The target was GspG, the major pseudopilin of the type II secretion system, from Pseudomonadota.

Target sequence: MIIALLAGFVGPRIFSNVDSAKEKTALRQMHSLADALGQYRLDTGSYPTESQGLNALTEQPSDSTSWHGPYLTQQVPLDPWGNPYQWHNPTREKNSVNEVDITSGGKDGNSIVYGF

Starting nanobody, numbered sequentially along the chain: QVQLVESGGGSVQAGGSLRLSCAASGVTGSIDIMGWFRQAPGKQREFVAAISFTEPVRYYADSVKGRFTITRDNAKNTMYLQMDSLKPEDTAVYYCNATIKTPSGDLEEYWGQGTQVTVSS

Co-folded model of the target and the binder:
């Protein structure tokens, strides 16, 4: 018996956006950035500061001798909505077990928070 | 049959806190994402927060960012919403929503019955 695939997708816009191609692209980009940040931390002993930002993944900080980047093959991407990813160290999520986060404003200001 | 059961609603004074829970029962596949929506009297239902059960990612509406925190317990098929710094504007019925992947790979959406949250000034 075949059940129609689209049954049950009549719902709020946010779950449509979660499954959209742009949402999936953002998650892949955030995962790639998190991996690069892990490599940065292995080399330097810490994540970049908030002021150093994600550019520390592609540009050597002026007073770092332990930087062995670049940690990305291309420049830091914009999110799929054309906005920069935000880097938070420490994470700005209250009551979180995570140390840091990468945040996108997403579609219509609905934040996407990738914490680790 | 999948059922979503909300709990933890109630009345508090402005500035107070509440913690909502939503447990999914009857799941034969796997939960993809769960979320909270709310509806105040005379208003349209609006998104509040959501959490992926498969990725370390959370979603927040702008109106609750920094005050609400969503978490999950995969072993219990349960999500939680910690609501801090509550305002009278947060008064609404809060509905649990879940997208569940069936064993055949189809995505199905479910809604809870809702739980009332009332914030008095």
């Amino acid at each position: 018996m075949i059940i129609a695939l689209l049954a049950g997708f009549v719902g709020p816009r946010i779950f449509s956006n979660v499954d959209s191609a742009k949402e999936k692209t953002a998650l892949r980009q955030m995962h790639s950035l998190a991996d690069a940040l892990g490599q940065y931390r292995l080399d330097t002993g810490s994540y970049p500061t908030e002021s150093q930002g994600l550019n520390a993944l592609t540009e050597q900080p002026s007073d770092s001798t332990s930087w062995h980047g670049p940690y990305l093959t291309q420049q830091v991407p914009l999110d799929p909505w054309g906005n920069p990813y935000q880097w938070h160290n420490p994470t700005r999520e209250k009551n979180s077990v995570n140390e840091v986060d990468i945040t996108s404003g997403g579609k219509d200001g609905n934040s996407i928070v990738y914490g680790f | 049959q999948v059922q979503l059961v909300e709990s933890g609603g109630g009345s508090v004074q402005a500035g107070g806190s509440l913690r909502l829970s939503c447990a999914a029962s009857g799941v034969t596949g796997s939960i993809d994402i769960m979320g909270w929506f709310r509806q105040a009297p005379g208003k349209q239902r609006e998104f509040v927060a959501a959490i992926s059960f498969t990725e370390p990612v959370r979603y927040y509406a702008d109106s609750v960012k920094g005050r609400f925190t969503i978490t999950r317990d995969n072993a219990k098929n349960t999500m939680y919403l910690q609501m801090d710094s509550l305002k009278p504007e947060d008064t609404a019925v809060y509905y649990c929503n879940a997208t569940i992947k069936t064993p055949s790979g189809d995505l199905e959406e479910y809604w809870g019955q809702g739980t009332q949250v009332t914030v008095s000034s």

Every structure and binding outcome described here came from computational prediction, and none was measured.

The first variant carried N97T in the binder's CDR3, and its predicted binding was stronger than that of the starting design. N97 had only grazed target P12, whereas threonine rested against target I14 and F15. Its methyl group probably suited these hydrophobic residues better than a polar amide did. Binder E109 and W111 also gained contact with I14, while binder F37 lost P12. This variant became the incumbent, the design on which further mutations were made.

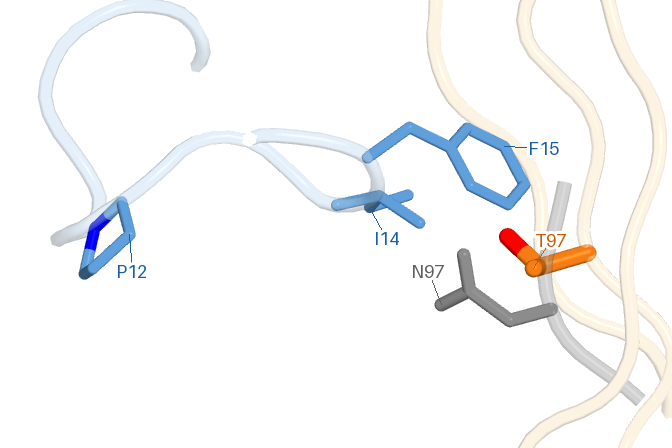
N97T beside target P12, I14 and F15, with the old side chain gray, the new one orange and target residues blue. These views use one predicted model apiece and draw its polar contacts as dashes; a bond that most other predictions lack is treated as absent in the text.

V57R, in CDR2, made predicted binding far weaker than the incumbent's. Valine had lain against L27 on a target helix, and with arginine the binder could not be placed reliably. There were therefore no new contacts to interpret, but a long, charged side chain was plausibly a poor replacement in a compact hydrophobic contact.

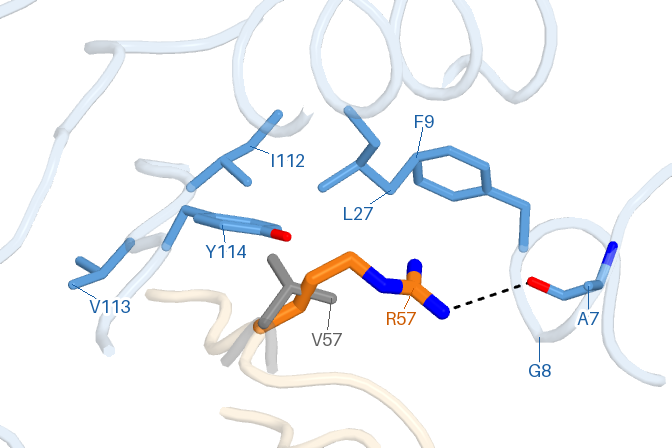
V57R with nearby target residues, including L27, I112, V113 and Y114.

With R58M, also in CDR2, predicted binding was stronger. Arginine had formed a salt bridge with target E93. Methionine gave that up but still touched E93, kept the backbone hydrogen bond to V113 on a target strand, and added nonpolar contact with V113. That gain apparently outweighed losing both the salt bridge and a hydrogen bond from binder T69 to the backbone of target K94. R58M joined N97T in the incumbent.

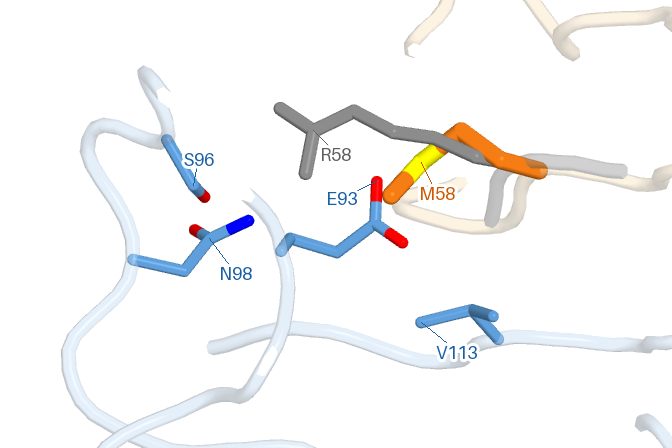
R58M among target E93, S96, N98 and V113.

At the same position, M58T gave weaker predicted binding. Threonine preserved the backbone bond to target V113 and hydrogen-bonded to target E93, but lacked methionine's close fit against both. Together with the arginine result, this suggested that covering V113 mattered more here than a polar interaction with E93. M58 stayed.

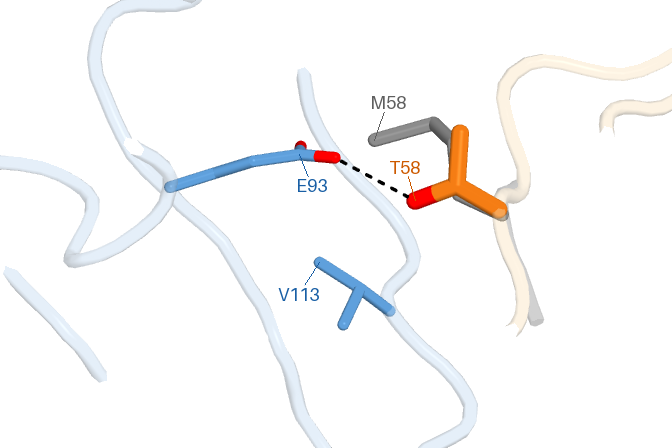
M58T next to target E93 and V113.

Predicted binding was weaker for T99V in CDR3. Threonine had made only glancing contact with target I14 and F15, and valine, similar in shape but without the hydroxyl, found no consistent partner. Elsewhere, binder F47 lost target V18, binder Y60 and K65 eased away from target S111, and binder T69 met target K94. The small local change did not clearly explain the outcome.

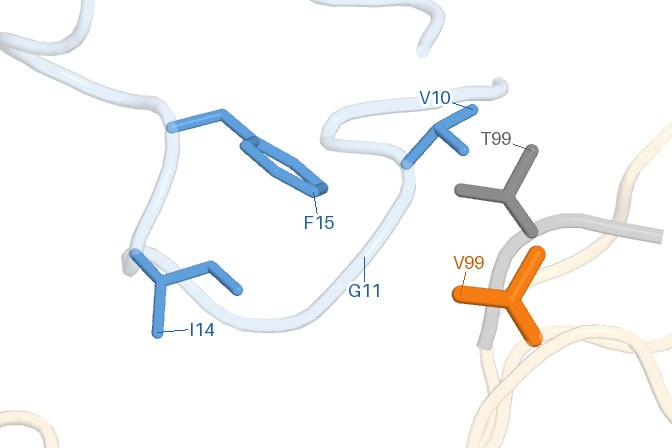
T99V with target V10, G11, I14 and F15.

The double mutation E55I/E109W, spanning CDR2 and CDR3, left predicted binding far weaker. E55 had touched target L27 and hydrogen-bonded to target H31, while isoleucine merely brushed L27. E109 had lain along target R13 and I14 and bonded to the I14 backbone, while tryptophan held no lasting contact. The binder also shifted on the target. Losing both glutamates' hydrogen bonds was a likely cause, although this variant could not separate the two mutations.

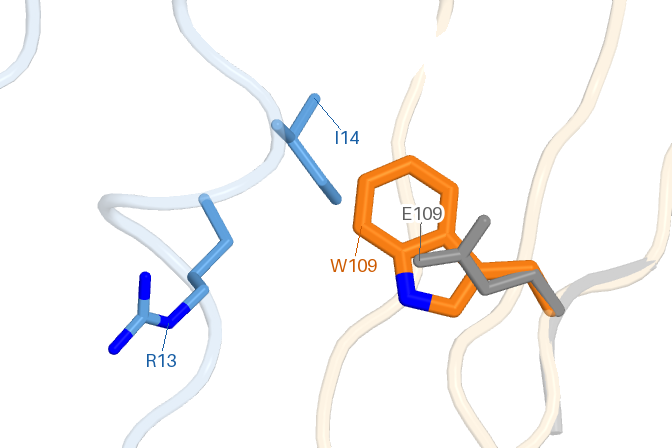
E109W near target R13 and I14, with the old binder laid onto the new pose.

Y59N, in CDR2, produced much weaker predicted binding. The tyrosine ring had spanned target V18 and I112, linking a loop to a strand, but asparagine only skimmed target S111 and I112. The binder moved, and its F37 and F47 lost target F15 and V18, respectively. A short polar side chain seemed unable to fill the hydrophobic space left by the ring.

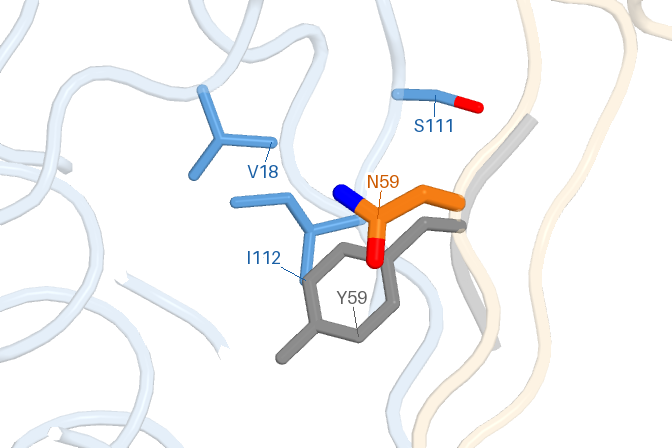
Y59N alongside target V18, S111 and I112.

The CDR3 variant T97M was predicted to bind more weakly than the incumbent. Threonine's contacts with target I14 and F15 disappeared, and methionine made no stable ones in their place. The binder settled differently, with its I33 and F37 parting from F15. The longer side chain may have been hard to accommodate, even beside a hydrophobic patch.

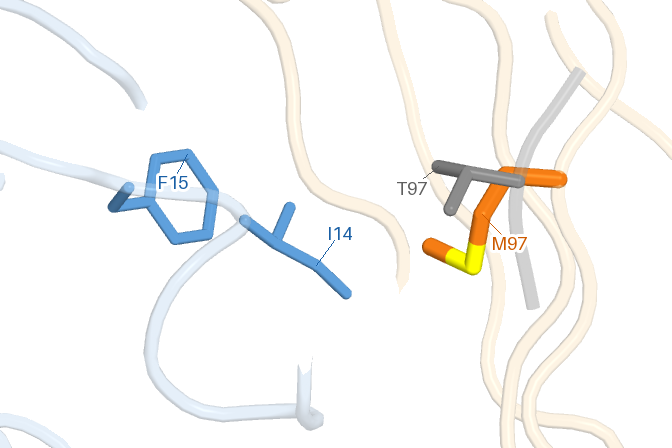
T97M with target I14 and F15.

Y59W put a larger aromatic ring into CDR2, and predicted binding became weaker. Tryptophan kept target I112, reached target F15 and E23, and hydrogen-bonded to E23, but it gave up target V18. The pose changed, again separating binder F37 from F15 and binder F47 from V18. The penalty was smaller than with asparagine, suggesting that a ring was useful here but that tyrosine's size fitted better.

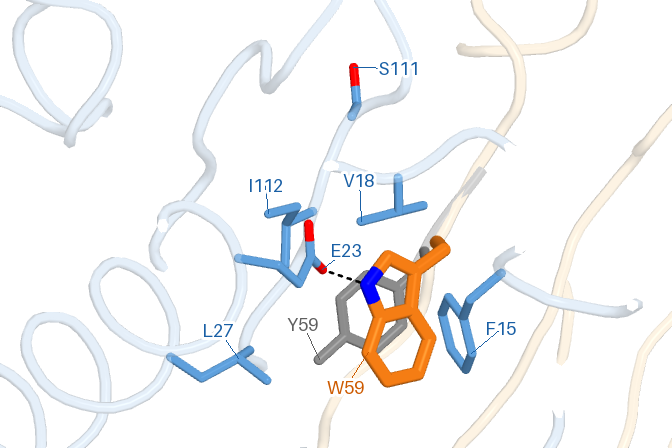
Y59W amid target F15, V18, E23, L27, S111 and I112.

P56T/T99R changed CDR2 and CDR3 together and gave stronger predicted binding. T56 retained proline's backbone hydrogen bond with target G115 and added another bond to the G115 backbone. It lost proline's contact with target Y114, which binder V57 picked up. Where T99 had hardly reached the target, R99 lay against target P12 and F15 and formed a salt bridge with target D19. Either mutation could have supplied the gain, as neither was tested alone. Both entered the incumbent, alongside N97T and R58M.

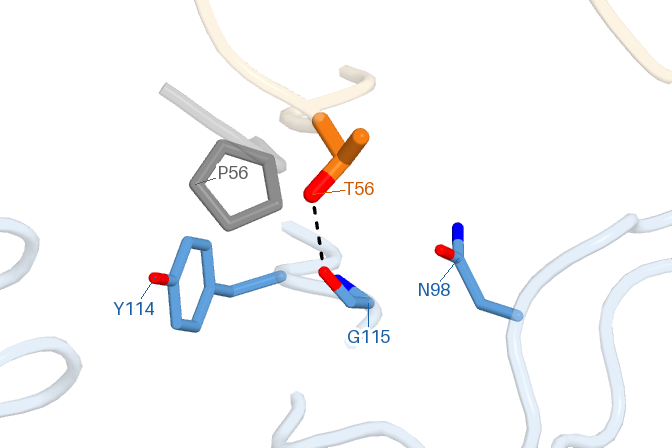
P56T near target N98, Y114 and G115.

Predicted binding was essentially unchanged by I33L in CDR1. Leucine leaned on target F15 as isoleucine had, so this contact appeared to tolerate either hydrophobic shape. Added contacts from binder T56 to target N98 and binder K65 to target S111 brought no clear benefit, and the incumbent kept I33.

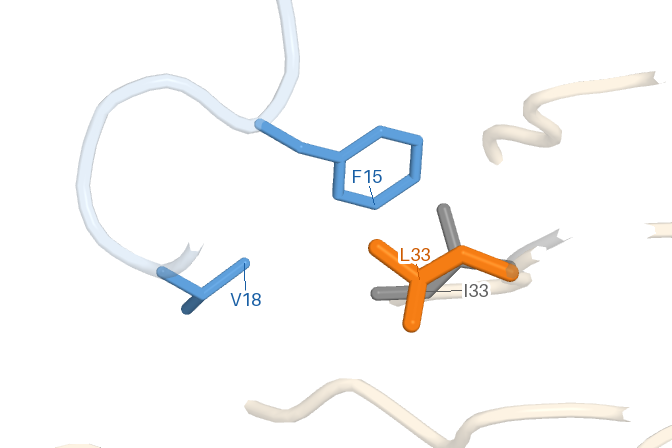
I33L beside target F15 and V18.

E109Y, in CDR3, led to weaker predicted binding. Glutamate had run along target P12, R13 and I14, hydrogen-bonding to the backbone of the latter two. Tyrosine touched target G11, P12, I14 and F15 but made neither bond. A carboxylate is a good acceptor for exposed backbone NH groups, and aromatic contact apparently could not replace that role.

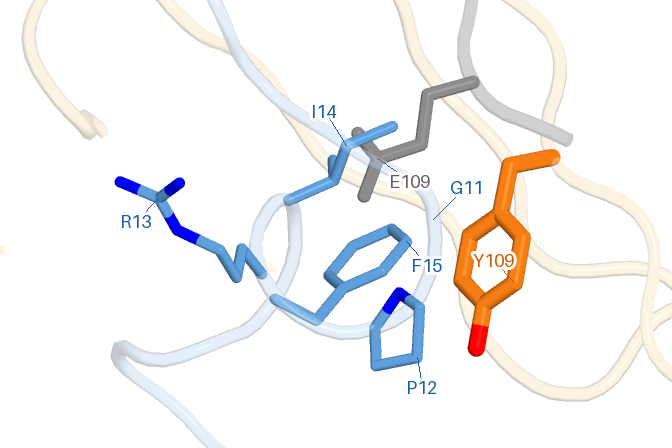
E109Y along target G11, P12, R13, I14 and F15.

For L107Q, also in CDR3, predicted binding stayed about the same. Leucine had scarcely reached target P12, and glutamine had no regular contact with the target. The position probably lay too far out on the rim for this change in polarity to matter. The mutation was not carried forward.

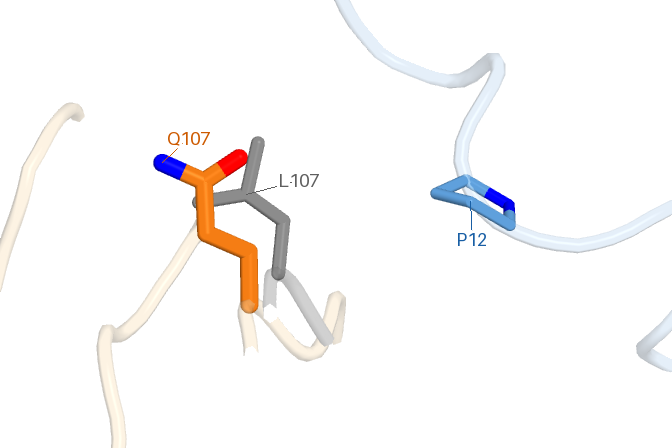
L107Q and target P12.

Removing a CDR2 side chain with E55G made predicted binding weaker. The glutamate's hydrogen bond to target H31 vanished, leaving only a faint contact between glycine and target N98. This single mutation supported a role for the H31 bond, which had also been lost in E55I/E109W, though glycine's flexibility may have contributed.

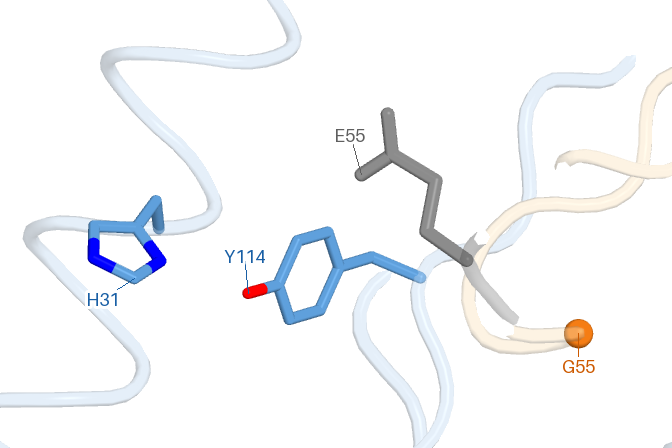
E55G with target H31 and Y114.

Far weaker predicted binding followed Y59G in CDR2. It removed the ring that had bridged target V18 and I112, and the prediction yielded no dependable arrangement of the complex. Alongside the asparagine and tryptophan variants, this pointed to Y59 as an anchor that helped set the binder's orientation.

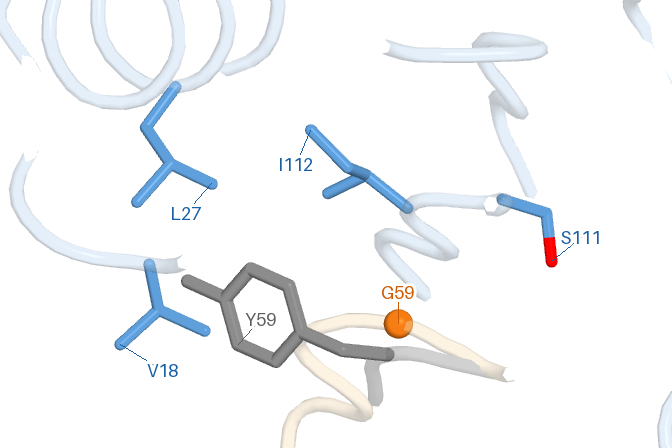
Y59G laid onto the earlier design's pose, with target V18, L27, S111 and I112.

T97N restored the starting residue at this CDR3 position, and predicted binding was far weaker than the incumbent's. Threonine's close contact with target I14 and F15 dwindled to a light touch. Binder E109 also lost its bond to the I14 backbone, and binder F47 lost target N17. Threonine thus seemed to help seat the target loop for its neighbours as well.

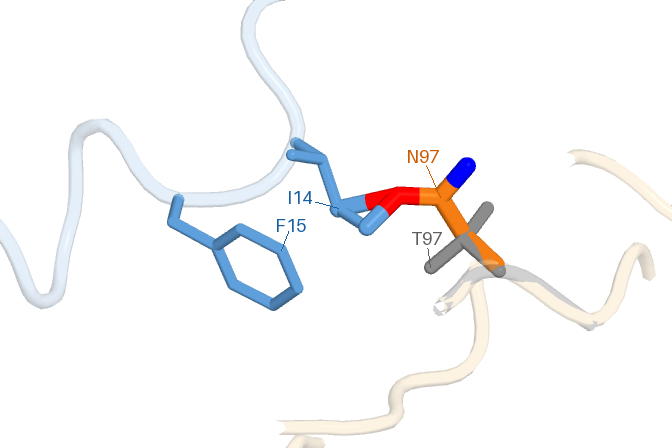
T97N beside target I14 and F15, with the old binder laid onto the new pose.

T97M was tried again, now in the presence of P56T/T99R, and gave weaker predicted binding. This time methionine touched target F15, but it lacked threonine's contact with target I14. Binder W111 lost I14 too, and binder E109 lost its bond to that residue's backbone. In both backgrounds, hydrophobic character seemed insufficient without threonine's compact shape.

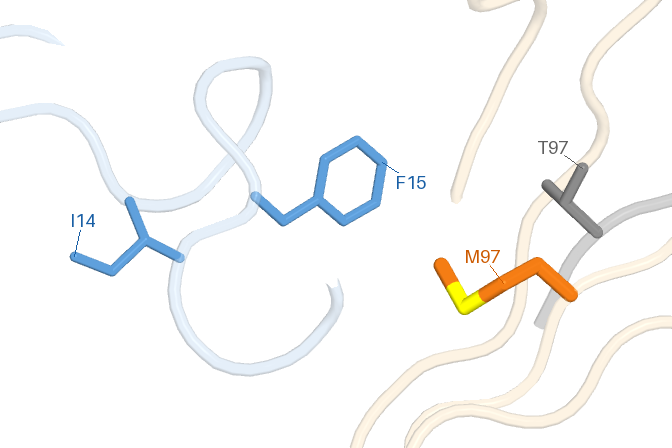
T97M in the P56T/T99R background, next to target I14 and F15.

The best design overall was P56T/R58M/N97T/T99R. Its predicted binding was far stronger than the starting nanobody's, and its interface was modelled with confidence.

Final sequence: QVQLVESGGGSVQAGGSLRLSCAASGVTGSIDIMGWFRQAPGKQREFVAAISFTETVMYYADSVKGRFTITRDNAKNTMYLQMDSLKPEDTAVYYCTARIKTPSGDLEEYWGQGTQVTVSS

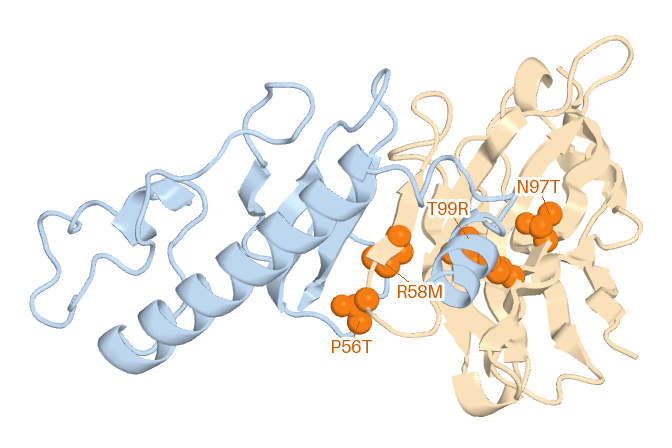
The whole final complex, with the target pale blue, the binder pale orange and side chains that differ from the start as orange spheres.

Taken together, the predictions favored a binder that held two regions of GspG. On the target loop from P12 to D19, they favored a compact threonine at binder position 97 against target I14 and F15, with binder I33, F37 and W111 supplying further hydrophobic contact. Glutamate was preferred at binder position 109, where it bonded to the loop's backbone. Binder R99 added a salt bridge to target D19, although its benefit was seen only together with T56.

Along the target strand from S111 to G115, the favored design made backbone hydrogen bonds through binder T56, M58 and Y60. Around these, the predictions preferred a small hydrophobic valine at binder position 57 against target L27 and Y114, a long nonpolar methionine at 58 over target V113, and tyrosine at 59 between target V18 and I112. Glutamate at binder position 55 provided a hydrogen bond to target H31.

The binder tolerated leucine at 33 and glutamine at 107 without gain. The predictions argued against arginine at 57, threonine at 58, shrinking or enlarging Y59, asparagine or methionine at 97, valine at 99, and giving up the hydrogen bonds of E55 or E109.